# Binder variants against a Hyphomicrobiales tail fiber assembly protein

The target was a tail fiber assembly protein from Hyphomicrobiales.

Target sequence: MPLTVYNYHPSTLEYTGSSEADESPLEPGVYLIPAYATEIAPPEFIPGHIFKWAGSEWVAEAIPSQPSIHMPALSARQIRLGLVSNGFALAQVTAAIEAMPEGVEKETAQIEWEYATTFERMHPLIAMVGAALGLSDDQIDAMWAAASSL

Starting minibinder sequence: SEELLREVKELAGRRFRSADEYREALRPYFRYLGFSDRRLRRYFNYARENEGYLPMLIAVAVLGIENKLRQ

Modelled complex:
Amino acid sequence: MPLTVYNYHPSTLEYTGSSEADESPLEPGVYLIPAYATEIAPPEFIPGHIFKWAGSEWVAEAIPSQPSIHMPALSARQIRLGLVSNGFALAQVTAAIEAMPEGVEKETAQIEWEYATTFERMHPLIAMVGAALGLSDDQIDAMWAAASSL
Amino acid sequence: SEELLREVKELAGRRFRSADEYREALRPYFRYLGFSDRRLRRYFNYARENEGYLPMLIAVAVLGIENKLRQ
Repeated sequence: MPLTVYNYHPSTLEYTGSSEADESPLEPGVYLIPAYATEIAPPEFIPGHIFKWAGSEWVAEAIPSQPSIHMPALSARQIRLGLVSNGFALAQVTAAIEAMPEGVEKETAQIEWEYATTFERMHPLIAMVGAALGLSDDQIDAMWAAASSL
Repeated sequence: SEELLREVKELAGRRFRSADEYREALRPYFRYLGFSDRRLRRYFNYARENEGYLPMLIAVAVLGIENKLRQ
């Protein structure tokens, strides 16, 4: 049976995901544990937290709220005006969402696009809209800054 | 490529033990789309603070890859 190990970043010690350890070619049933990995699973997801390896256990650490420099929250109105002023039709966004496979991801996108009233720069909807329109994250930054005065 | 699109769509059906496993599974697709590791972490950390937003990160990858394929 494969052995699951839980990896952490060598510098930050943040949990980076699980993988399967290789069985020793010399000793059946003995597994080769990679560097920066542990057999101890992290605890269940906690909103607003990351897990770091502390040498013998996982420790939950609160993620500090960190607004983007020069990136205030925008209203849904400002976002739409920013798109239109840059030559994008709002129908392009809704068409891209409608083309998604049926499932929770599509429904979440529909709900957020239609009903969210304000957005932080790092809201996943912003990345999703940019992805649908082929915009780089740097282009989104520029449009966001411009839209803040609308 | 079409293979990347198929792979990322299959992630929607996978069970992950934590939000961090989602981030690591999505990392290759976000790198393909030109996101830095720092940017991915910021989007992902925001999604972790707002329960229920994690499925939208899959949507970002799907829509982004579909858009690149159209180009």

Binding was never measured; every structure and outcome described here is a computed prediction.

## Helix 4 and the helix 1 region

A12Q/A59Y, placed in the starting design, seemed highly favorable to predicted binding, and this variant became the current lead. On binder helix 4, A59 had rested against target M100 and M128. Y59 kept both contacts, reached target P101 and hydrogen-bonded to the backbone of target A96. Binder position 12, on helix 1, only grazed the target before and after. The binder also shifted, gaining a hydrogen bond from its N67 to the backbone of target A131 while losing some packing elsewhere. The contacts pointed to tyrosine as the likelier contributor, but this variant did not separate the changes.

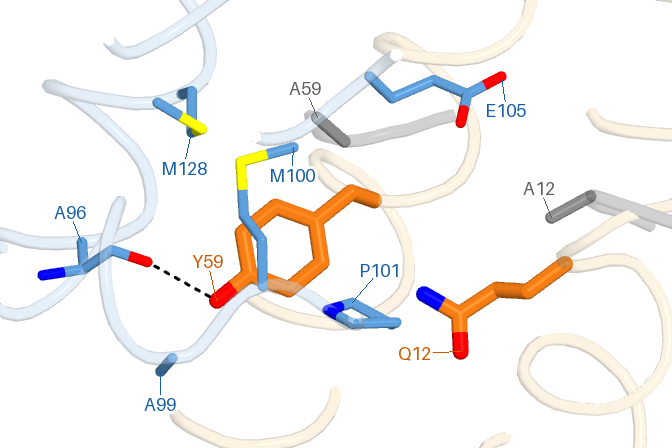
A59Y and A12Q with target A96, M100, P101, E105 and M128, showing old side chains in gray, new ones in orange and target residues in blue. These views use one predicted model apiece and draw its polar contacts as dashes; the text goes by what most predictions agree on, which may be fewer bonds.

Under R15K/L57D, the predicted affinity of the current lead fell sharply. Binder R15, in a loop, had made no consistent target contact, whereas L57 on helix 4 had lain against target P124. The variant could not be placed reliably on the target. Putting a carboxylate against a nonpolar proline ring was a plausible cause, although R15K could not be excluded.

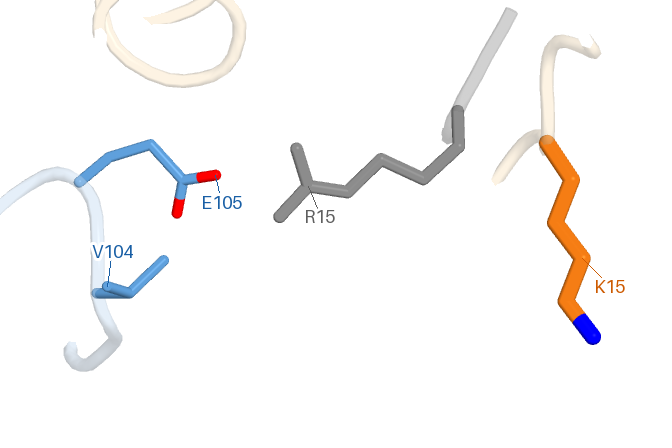
R15K with target V104 and E105, with the variant overlaid on the earlier pose.

## Helix 3 and the adjoining face of helix 4

What Y43E did, basically, was greatly reduce predicted binding. Y43, on binder helix 3, had hydrogen-bonded to target R121 and D137 and packed against M122, A127 and D137. No dependable binding arrangement emerged with glutamate. Losing the ring presumably removed that packing, and the new negative charge may have repelled target D137.

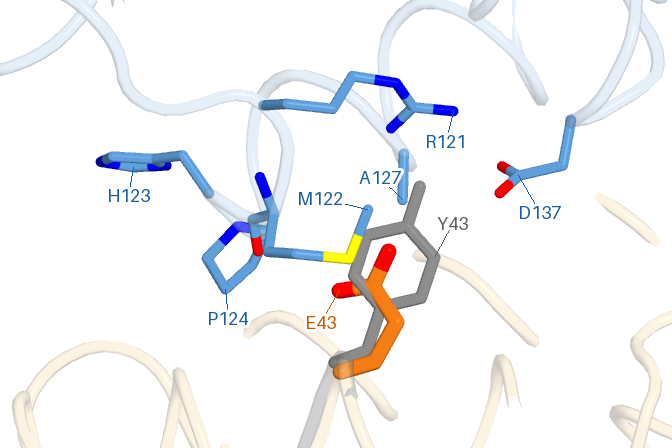
Y43E overlaid on the earlier pose, with target R121, M122, A127 and D137.

R42W appeared inconsequential for predicted binding and was not kept. At this helix 3 position, both side chains touched target M122, and tryptophan added a hydrogen bond to the backbone of target P64. Neither that bond nor new packing by binder E24 and R41 brought an evident benefit.

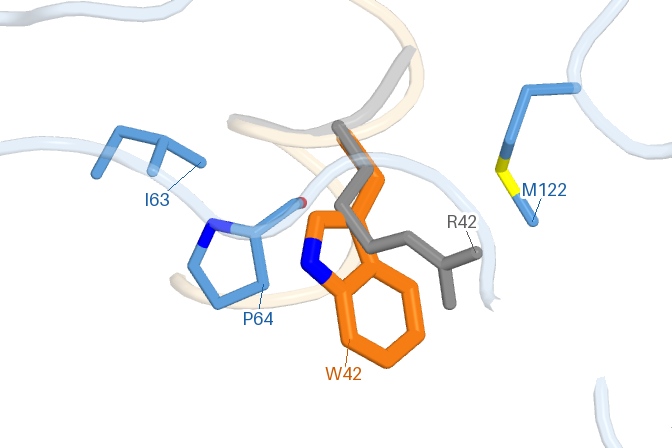
R42W with target I63, P64 and M122.

Under Y59L, modelled affinity moved steeply downward. Leucine still met target M100 and M128 but lost the contact with P101 and the hydrogen bond to A96. Binder N67 also lost a hydrogen bond to the target backbone. This single change supported a major role for Y59, probably through the reach of its ring and hydroxyl.

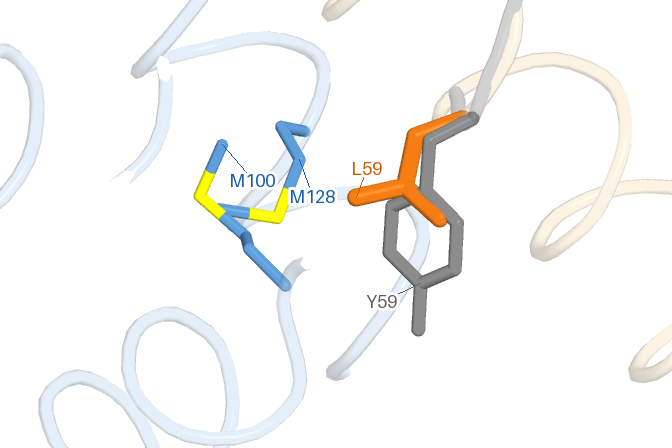
Y59L with target M100 and M128.

The effect of Y46M was to cut predicted binding severely, so the current lead stood. Y46, on binder helix 3, had spanned target E120, M122, H123 and P124. Methionine retained only E120 and M122, the binder shifted, and its N67 lost a hydrogen bond. A flexible, narrow side chain apparently covered this patch less well than a broad aromatic ring.

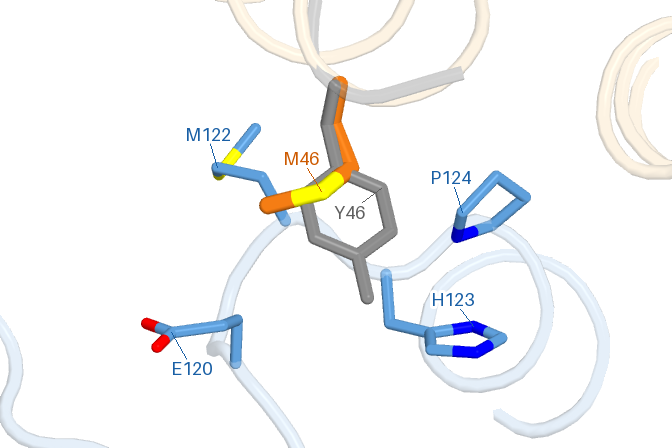
Y46M with target E120, M122, H123 and P124.

## The start of helix 4 and the target's acidic patches

G52T seemed favorable to predicted binding and was carried into the current lead. Glycine, near the start of binder helix 4, had made no lasting target contact, while threonine packed against target V104 and T108. The small side chain probably filled space that glycine had left empty.

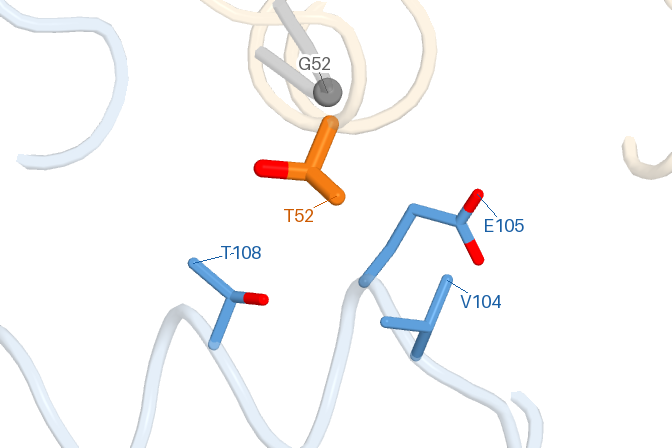
G52T with target V104, E105 and T108.

Under F35Y, computed affinity hardly moved, and phenylalanine was retained. Either ring at this binder loop position leaned on target D137, and the added hydroxyl found no hydrogen-bond partner on the target.

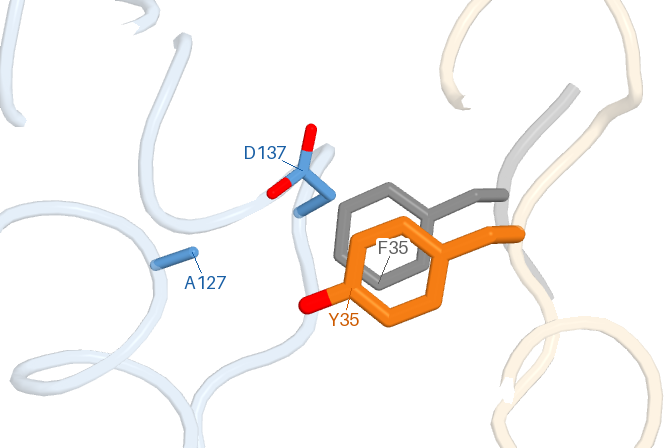
F35Y with target A127 and D137.

What R39H did was reduce predicted binding, and it was set aside. R39, on binder helix 3, had formed salt bridges with target D137, D138 and D141, despite lying near the positively charged target R121. Histidine kept the packing against D137 and hydrogen-bonded to D141, but the salt bridges disappeared. Being shorter and mostly neutral, it was likely a poorer match for this acidic cluster.

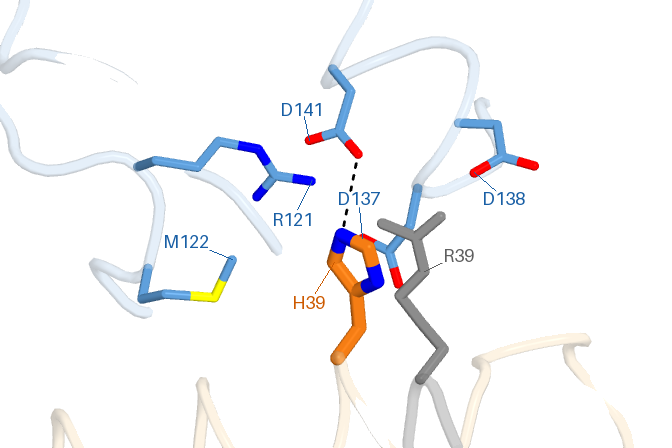
R39H with target R121, D137, D138 and D141.

P55R appeared favorable to modelled binding, and the variant became the current lead. Proline, early in binder helix 4, had simply touched target E105; arginine preserved that contact and added a salt bridge to it. Binder M56 also gained contact with target E105, while binder T52 lost its contact with target V104. The charge pairing was the most direct explanation, although removing proline may also have affected the helix.

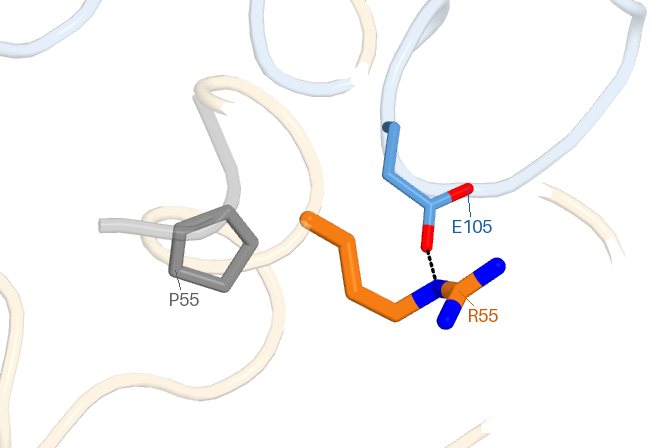
P55R with target E105.

## The surface around target P124 and the interface edges

Under Y46W, predicted affinity stayed about level, and tyrosine remained in the current lead. Tryptophan covered the same target residues, E120, M122, H123 and P124. It added a hydrogen bond to E120, while binder Y53 lost one to H123. Together with Y46M, this suggested that aromatic coverage mattered more than the particular ring.

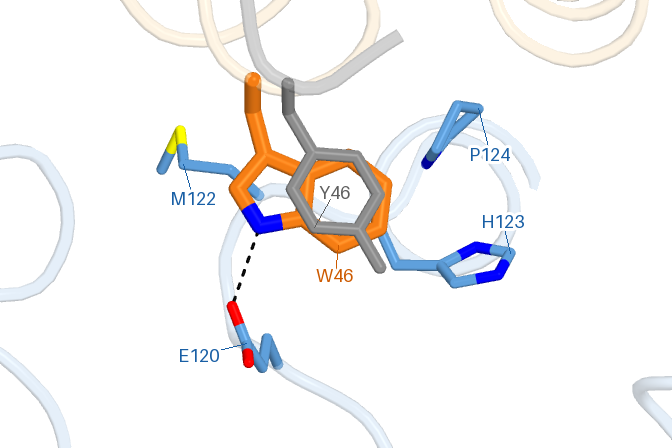
Y46W with target E120, M122, H123 and P124.

What F35Y did, now in a binder carrying R55, was leave predicted binding essentially as it was. The loop residue again rested against target D137 with or without the hydroxyl, and the change was not adopted.

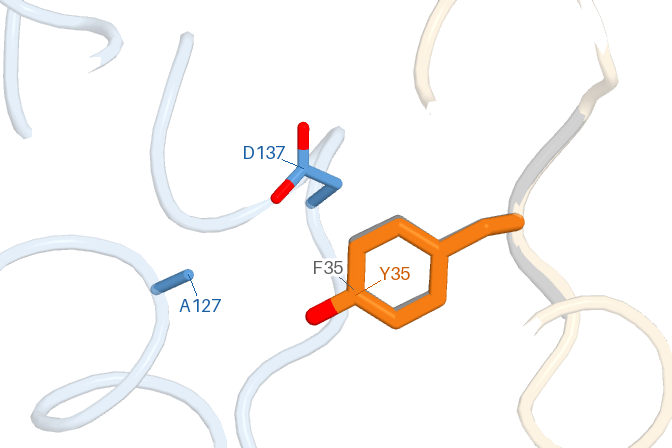
F35Y with target A127 and D137, with the old binder overlaid on the new pose.

N67Y, when placed in the current lead, seemed inconsequential for computed binding and was not retained. Asparagine, late in binder helix 4, had hydrogen-bonded to the backbone of target A131. Tyrosine instead lay against target L133 and G134, so the new packing may have offset the lost bond.

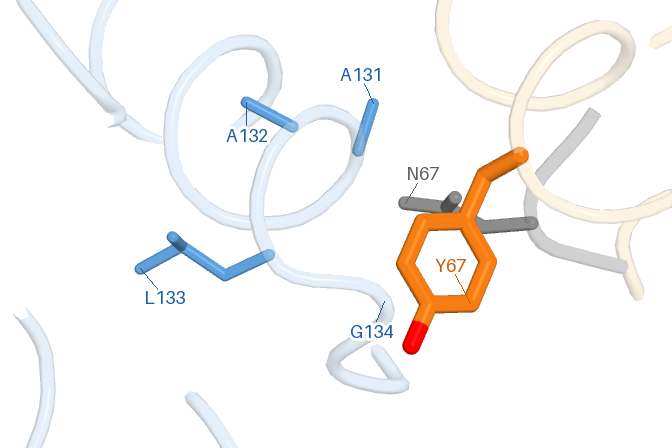
N67Y with target A131, A132, L133 and G134.

Under R42A, expected affinity showed no real movement, and the current lead was unchanged. Alanine maintained arginine's contact with target M122 and also touched target I69. Since arginine, tryptophan and alanine all fared alike, this helix 3 position appeared to depend little on size or charge.

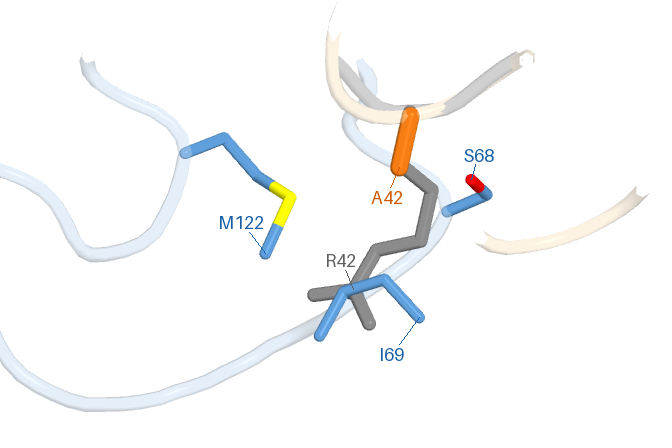
R42A with target S68, I69 and M122.

In essence, L57Q reduced predicted binding and was dropped. Glutamine still contacted target P124, as leucine had, but the binder shifted and its Y59 lost packing against target A96. Read alongside R15K/L57D, the result suggested that this helix 4 position suited a nonpolar side chain, even where a polar one could reach the same partner.

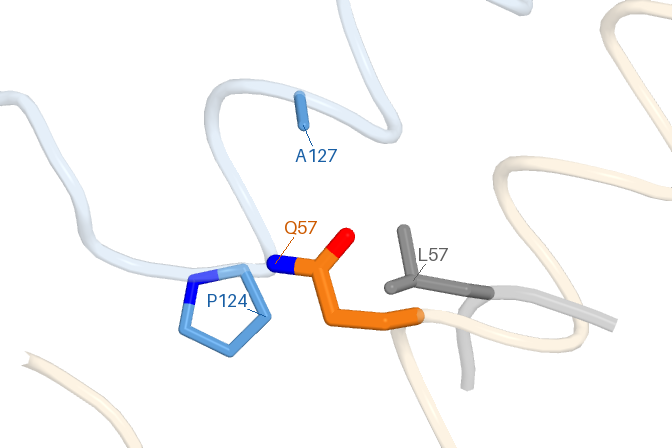
L57Q with target P124 and A127.

Y43S/L63Y, placed in the current lead, seemed unfavorable to predicted binding. On binder helix 3, serine lost the hydrogen bonds to target R121 and D137 and only brushed M122. Nearby, binder F35 lost contact with target D137, and binder R39 lost its salt bridge to target D138. On helix 4, Y63 kept leucine's contacts with target A131 and A132 and added A96, while binder Y59 exchanged packing against target A96 for A99. Given the Y43E result, losing Y43 was the likelier cause, but the separate effect of L63Y remained unknown.

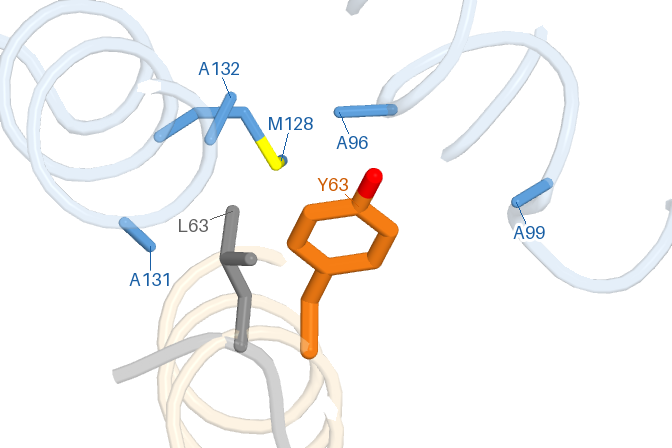
L63Y with target A96, A99, M128, A131 and A132.

## The interface as a whole

The best design overall carried A12Q/G52T/P55R/A59Y. It was predicted to bind far better than the starting design, and its interface was modelled with confidence.

Final sequence: SEELLREVKELQGRRFRSADEYREALRPYFRYLGFSDRRLRRYFNYARENETYLRMLIYVAVLGIENKLRQ

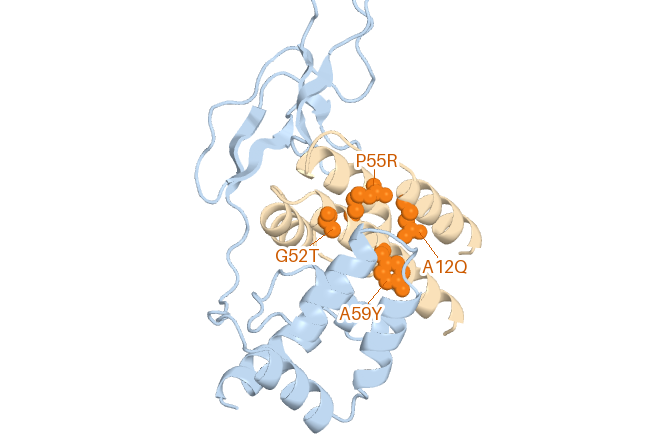
The final complex, with the target in pale blue, the binder in pale orange and side chains that differ from the start as orange spheres.

The predictions favored an interface carried by binder helices 3 and 4. On helix 3, they favored arginine at 39 facing target D137, D138 and D141, tyrosine at 43 bridging target R121 and D137, and tyrosine or tryptophan at 46 over target M122, H123 and P124. On helix 4, they favored threonine at 52 against target T108, arginine at 55 paired with target E105, leucine at 57 on target P124, and tyrosine at 59 reaching across target M100 and M128 to the backbone of A96.

Binder positions 35, 42 and 67 tolerated the replacements tried but gained nothing from them. The predictions argued against giving up the aromatic rings at binder positions 43, 46 and 59, removing the positive charge at 39, or placing a polar side chain at 57.